Designing a minibinder against a lactococcin 972 family bacteriocin

This site asks a binder to cover exposed aromatic and aliphatic side chains while also accommodating the lysines and arginine around them. Greasy surfaces gain from being buried, but charged groups pay for losing water unless they find a partner. The target is a lactococcin 972 family bacteriocin from Lactobacillaceae, possibly a single domain of it, and the binder is a helical protein of 72 residues. All structures and binding effects here are computed rather than measured.

Target sequence: MNIKKTAIVLLASTSLGISIGSTINQNTAQAFSWHSSAIPTKLQGYWYATANHHQGVGIYRHYIRYSGEKAAHITKWRYAGNHFYKFHYTHSGGFTILLHYFGPHKITMDSFWHSYFR

Starting binder: DKEPKEARKEFDKLLKQYLKIIDEELSEKTIKDFIKKAKEYIKKFKKSKDEPIEDSVKFLTDLVKQLEKQQQ

In the starting model, binder helices 1 and 3 lie against the target's F112 and W113 loop and the strands bearing F84 and L98. Each mutant is made from the working design, the best so far, and compared with it.

1. R8E, L15D and S48Y. Binder R8 rests on target W113 and binder L15 on target F84, while S48 sits in a loop without a steady contact. The prediction flags a possible affinity loss, so the starting design stays. No reliable bound arrangement emerges. Placing a carboxylate against a phenyl ring is a plausible cost, though L15D is not tested alone.

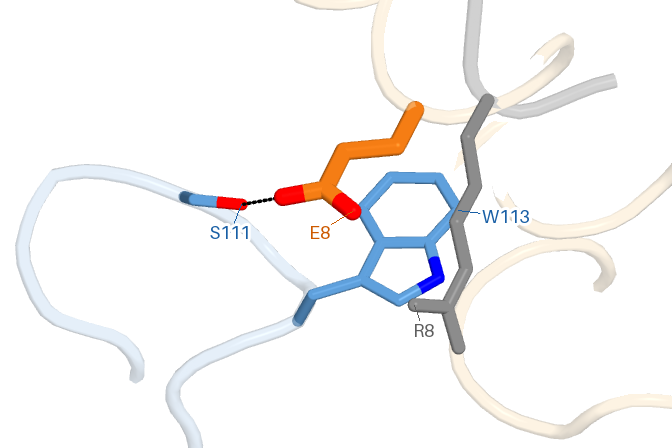
R8E beside target S111 and W113, with the old side chain in gray, the new one in orange and target residues in blue. Only one of the repeated predictions is pictured each time, with dashes for its possible hydrogen bonds; the description keeps to bonds found in a majority of the models.

2. I22Q, D23Q and P52L. In helix 1, I22 contacts target A80 and D23 forms salt bridges with target R78 and K86; in helix 3, P52 meets target W113. The modelled effect on binding is a probable impairment, and the set is dropped. The binder cannot be placed with confidence. Lost charge pairing and disturbed nonpolar packing could both contribute.

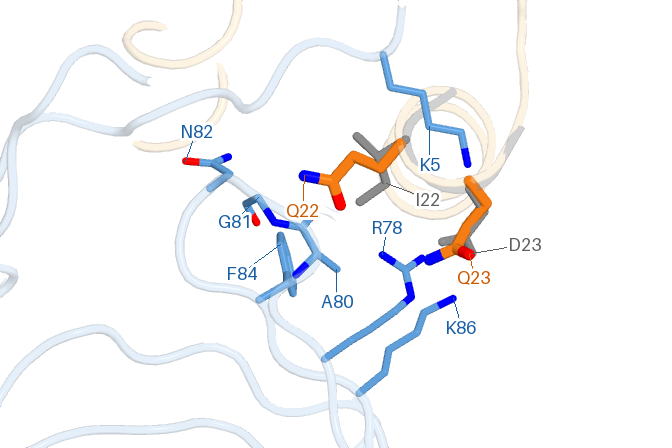
I22Q and D23Q, overlaid on the earlier pose, near target R78, A80 and K86.

3. D23Y. This changes only the binder aspartate that pairs with target R78 and K86. The mutant's predicted binding falls far below the working design's, so D23 stays. There is no trustworthy pose to inspect, but the likely explanation is that a bulky, neutral ring cannot replace a compact anion between positive side chains.

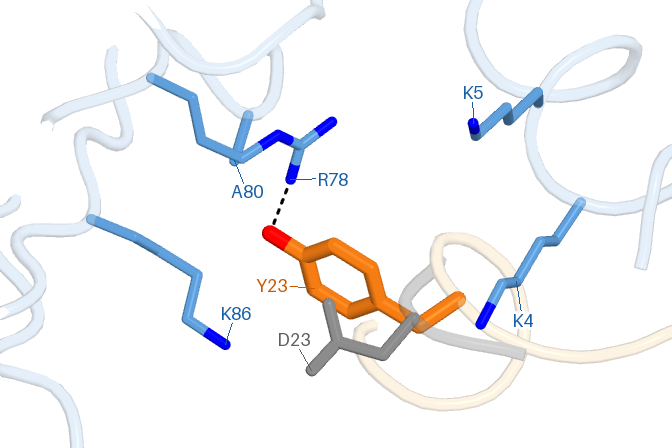
D23Y with target R78, A80 and K86.

4. L19Y, L67M and Q70H. Binder L19 lies against target L98; on helix 3, L67 has no stable partner and Q70 grazes target A7. The computed flag is a possible loss of affinity, and none is kept. The complex is left uncertain. Tyrosine may be too large for the leucine's place, but the helix 3 mutations could matter too.

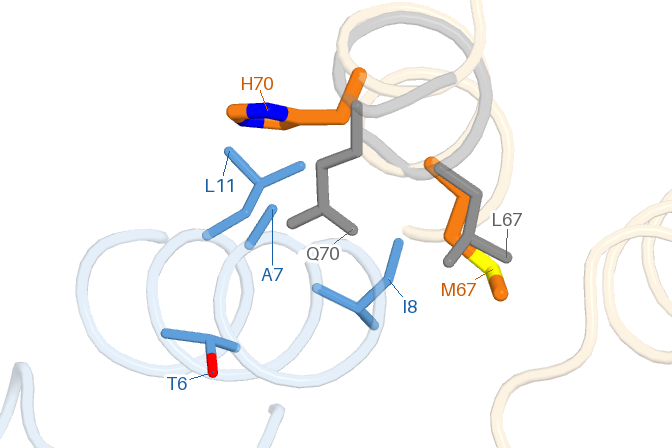
Q70H and L67M near target T6, A7, I8 and L11.

5. R8Q, I22V and S56V. Binder R8 contacts target W113, I22 contacts target A80, and S56 on helix 3 meets target F112 and W113. On the target, this is predicted to be a probable improvement, and all three enter the working design. The new residues keep the same partners, but the binder shifts, gaining a salt bridge from its E51 to target K106 and losing the hydrogen bond from its D12 to target W113. Valine plausibly suits the aromatic rings better than serine's hydroxyl does, although no single mutation can take the credit.

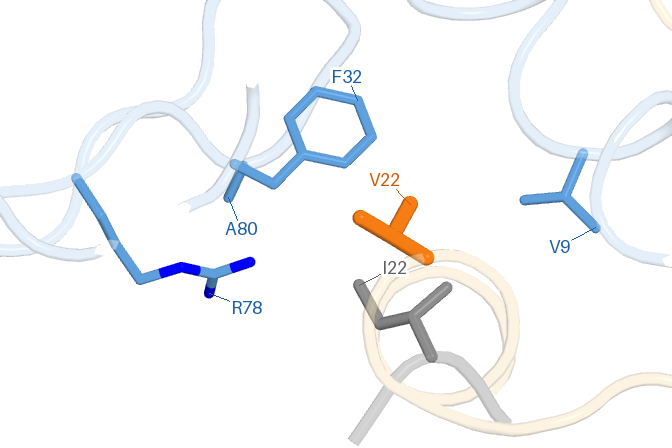
I22V with target V9, F32, R78 and A80.

6. Y18N. This helix 1 tyrosine lies against target N82 and F84 and hydrogen bonds to that asparagine. In the prediction, the mutant underperforms the working design by a wide margin, so Y18 remains. No dependable binding geometry results. Asparagine can form hydrogen bonds, but it probably lacks the reach and flat surface that let tyrosine do both jobs.

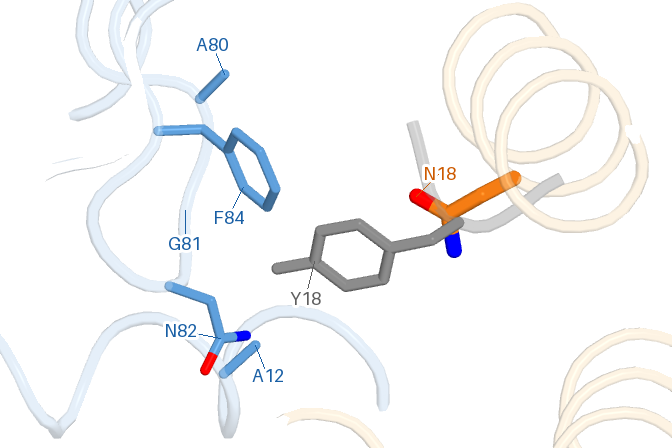
Y18N, overlaid on the earlier pose, beside target N82 and F84.

7. L26Q, I31K and P52L. Binder L26, in a loop, and I31, in helix 2, make no lasting target contact, whereas P52 sits against target W113. The model flags a possible large affinity loss, and the mutant is discarded. Its placement is unresolved. Polar replacements at 26 and 31 might undermine the binder's own fold, and leucine might fit poorly at 52.

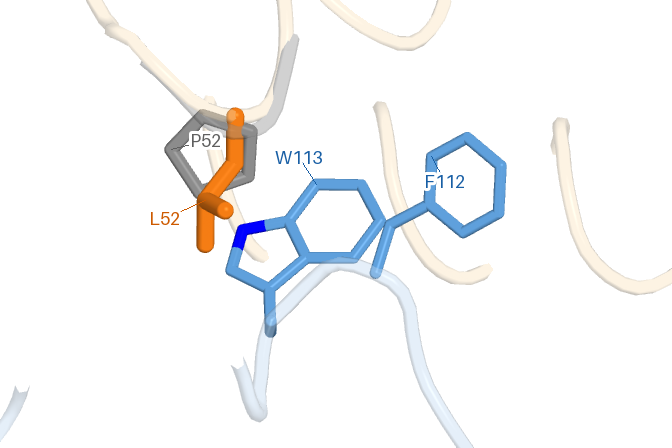
P52L, overlaid on the earlier pose, near target F112 and W113.

8. P4D. The proline near the start of helix 1 only brushes target W113. The computed verdict is a probable improvement in binding, and D4 is carried forward. The pose adjusts, and the aspartate both rests against that tryptophan and hydrogen bonds to it. A carboxylate is a good acceptor for an indole NH, which may explain the gain; aspartate also tends to suit a helix's first turn.

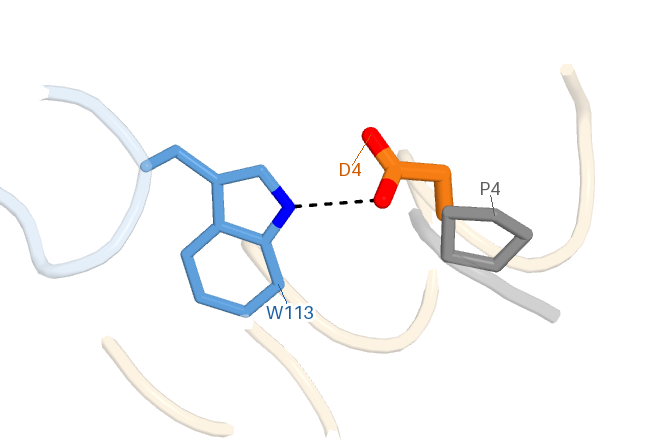
P4D beside target W113.

9. Q8L. Binder Q8, one helical turn along, lies against target W113. The mutant's predicted binding underperforms the working design's, so glutamine stays. Leucine still touches the tryptophan, but binder F11 loses its contact with that ring. A greasier side chain here seems to come at the expense of a neighbour's packing.

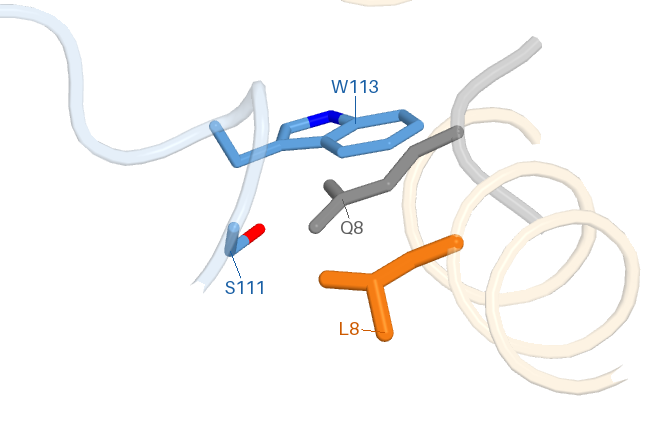
Q8L with target S111 and W113.

10. Q8V. The same glutamine against target W113 now becomes a shorter, branched residue. The prediction flags a possible steep drop in affinity, and Q8 is retained. The model finds no convincing placement. Valine's short reach and lower helix propensity may explain why it fares worse than leucine.

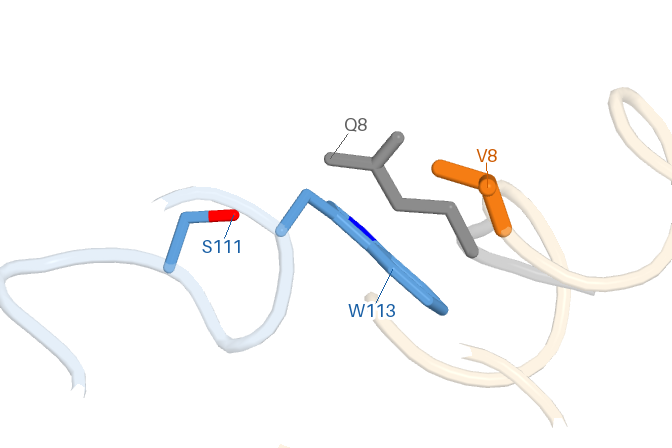
Q8V with target S111 and W113.

11. Q8R, E24T and L26V. Binder Q8 contacts target W113, loop residue E24 skims target K4 and K5, and L26 has no regular partner. The predicted effect is a probable severe impairment, so the set is rejected. R8 still meets the tryptophan, while T24 and V26 hold no target contact. In the shifted pose, binder D12 hydrogen bonds to target W113, and binder L15 and F59 reach target F112 and H100 respectively. However, binder D4 and A7 lose their hold on the tryptophan, which may outweigh those additions.

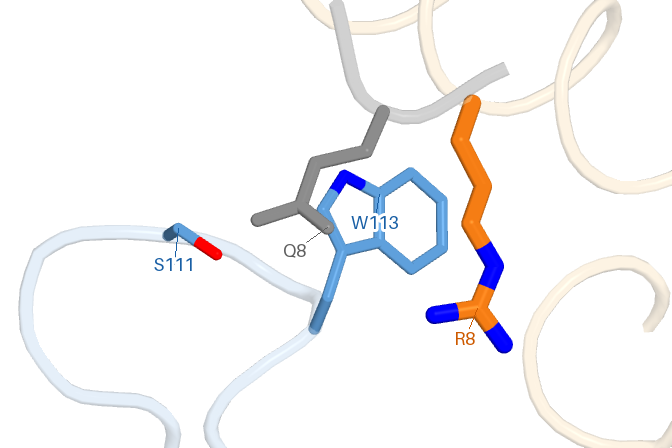
Q8R with target S111 and W113.

12. L19S, E24M and F59P. Binder L19 now only grazes target L98, E24 lightly touches target K4 and K5, and F59 on helix 3 lies across target F84 and F112. Modelled binding trails the working design badly, and nothing is kept. The binder docks differently: P59 meets target F112 and W113, binder S19 brushes the target's own S19, and M24 has no steady partner. Proline removes an aromatic ring and a backbone NH in mid-helix, making it the leading suspect among the three.

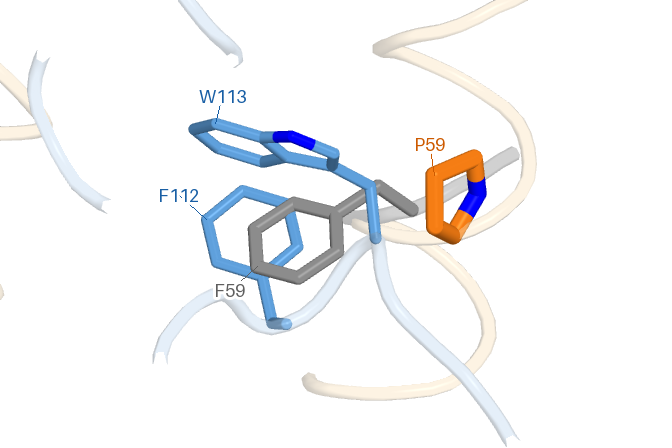
F59P near target F112 and W113, with the old binder overlaid on the new pose.

13. Y18L, V22I and E24L. Binder Y18 engages target N82 and F84, V22 contacts target A80, and E24 skirts target K4 and K5. The computed flag is a possible major affinity loss, leaving the working design unchanged. As the pose shifts, L18 retains only a faint touch on target F84, I22 stays on target A80, L24 finds target I8, and binder D55 leaves target F112. Losing tyrosine's ring and hydrogen bond is the likeliest cause, consistent with Y18N.

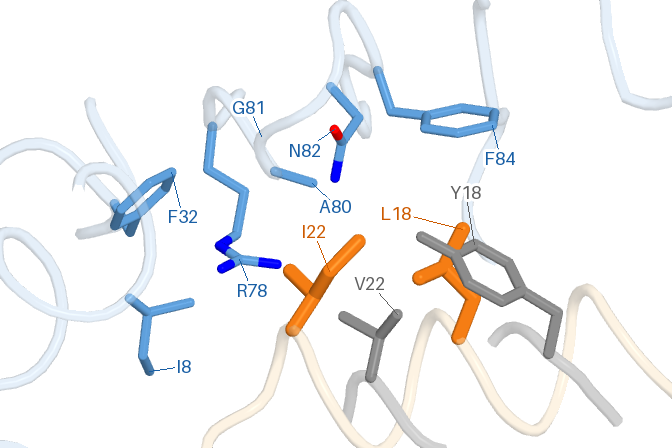
V22I and Y18L near target A80, N82 and F84.

14. E24K. This reverses the charge of the binder loop residue that glances off target K4 and K5. On the target, the prediction is a probable wash, and E24 stays. The pose moves and the lysine makes no persistent contact, suggesting that the glutamate contributes little despite the positive charges nearby.

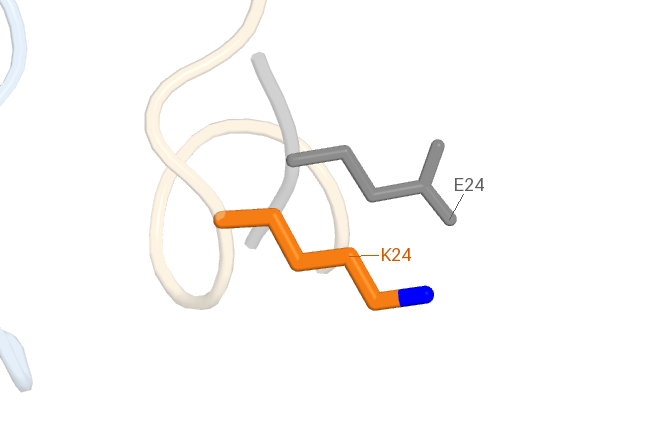
E24K, with no target residue close enough to be drawn.

15. F11W. This helix 1 phenylalanine sits against target F112 and W113. The mutant's predicted binding outperforms the working design's, and W11 is adopted. Tryptophan keeps both partners, and binder E25 gains a salt bridge with target K4. The broader ring probably covers the aromatic loop more fully, though how it would promote the distant salt bridge is unclear.

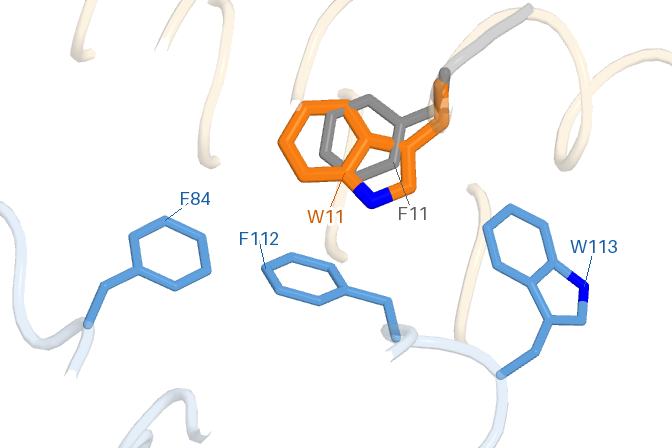
F11W with target F84, F112 and W113.

16. A7T, E25L and D55K. Binder A7 touches target W113, and E25 pairs with target K4. On helix 3, D55 lies against target F102 and F112 and pairs with target K106. The model flags a possible large loss of affinity, and the set is dropped. No well-defined complex appears. Removing both acids and putting a lysine opposite a lysine is a plausible cause, and threonine may add crowding.

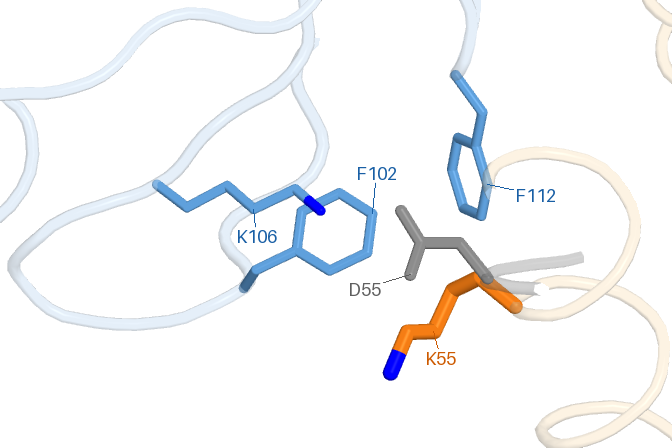
D55K, overlaid on the earlier pose, near target F102, K106 and F112.

17. W11Y, E25K and L26H. Binder W11 covers target F112 and W113, E25 forms a salt bridge with target K4, and L26 just reaches that lysine. The computed result is a probable heavy impairment, so none is retained. Y11 only skims target F84, F112 and W113 in the shifted pose. K25 settles on target T28, and H26 brushes target N27 and T28. Binder A7 leaves target W113, and binder Q70 trades target L10 for N25. Thinner aromatic packing and the reversed charge may share the blame.

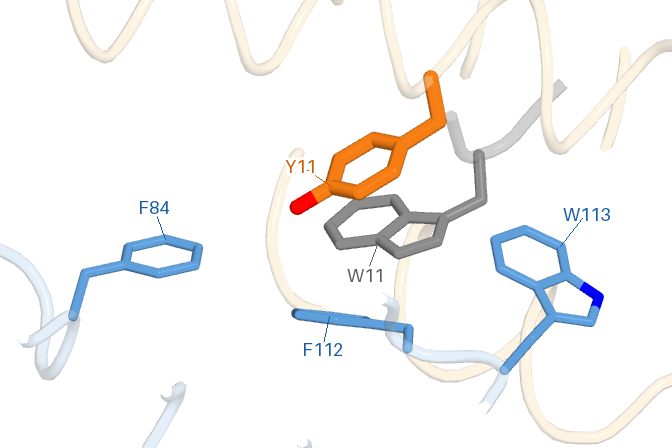
W11Y with target F84, F112 and W113.

18. L26P, P52L and D55R. Binder L26 grazes target K4, P52 rests on target W113, and D55 contacts target F102 and F112 while pairing with target K106. Predicted binding is far poorer than the working design's, and the mutant is set aside. Its bound position is uncertain. Repulsion between arginine and the target lysine would fit the D55K mutant, but neither charge reversal is tested alone.

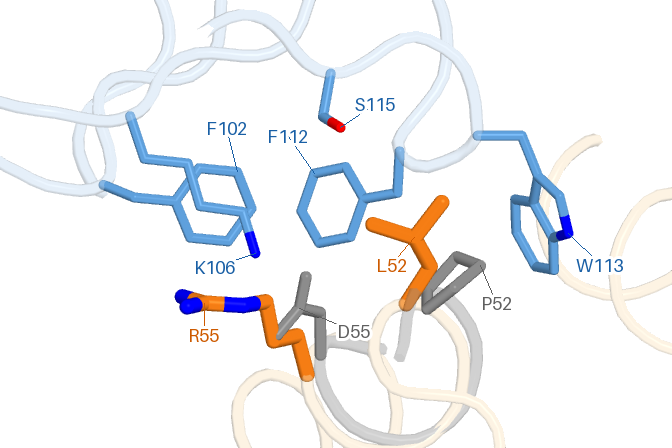
D55R and P52L, overlaid on the earlier pose, near target F102, K106, F112 and W113.

19. E54K. Binder E54 is next to D55 on helix 3 but has no consistent target contact. The prediction flags possibly no change in affinity, so E54 stays. The lysine finds no partner either, which probably explains why this reversal is tolerated.

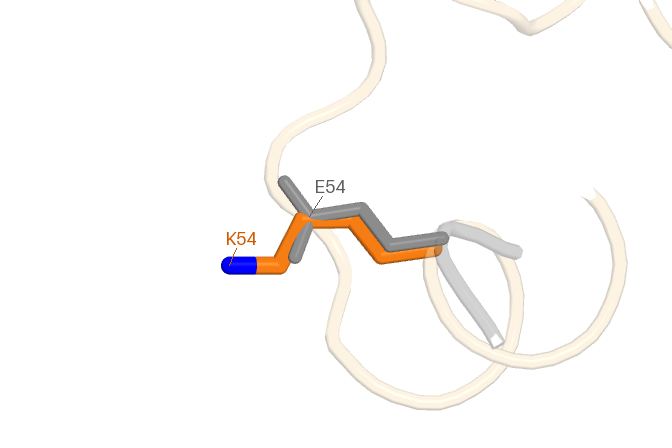
E54K, with no target residue near enough to be shown.

The best design overall is mutant 15, which carries P4D, R8Q, F11W, I22V and S56V. It is predicted to bind far better than the starting design, and its interface is modelled with confidence.

Final binder: DKEDKEAQKEWDKLLKQYLKIVDEELSEKTIKDFIKKAKEYIKKFKKSKDEPIEDVVKFLTDLVKQLEKQQQ

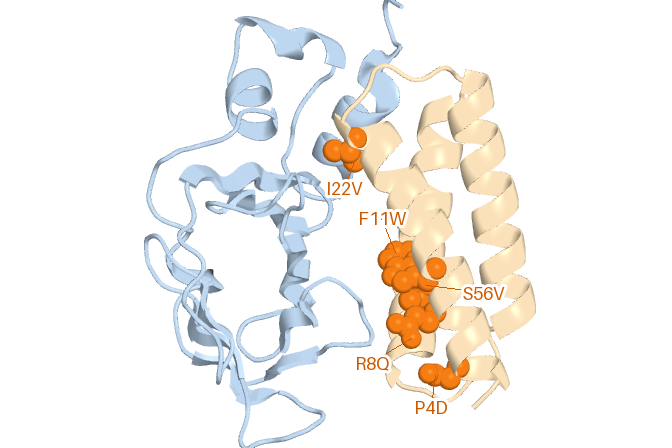
The whole final complex, with the target in pale blue, the binder in pale orange and the side chains that differ from the start as orange spheres.

The predictions favor a binder that closely surrounds target F112 and W113. Helix 1 does this with a hydrogen bond acceptor at D4, a small A7, a flexible, neutral Q8 and a broad aromatic ring at W11; single mutations support the choices at 4, 8 and 11. Helix 3 adds nonpolar P52, I53 and V56. Around target N82 and F84, the models favor binder Y18 for its ring and hydroxyl, supported by hydrophobic L15 and F59, with a compact V22 against target A80.

They also favor acids where salt bridges form: binder D23 with target R78 and K86, binder E25 with target K4, and binder E51 and D55 with target K106. Only D23 is tested in isolation, while charge at binder positions 24 and 54 appears to matter little. The predictions argue against replacing binder Y18 or D23 and against leucine or valine at 8. Less certainly, because the evidence comes from combined mutations, they disfavor an acid at 15, positive charge at 25 or 55, leucine at 52, proline at 59 and replacement of L26.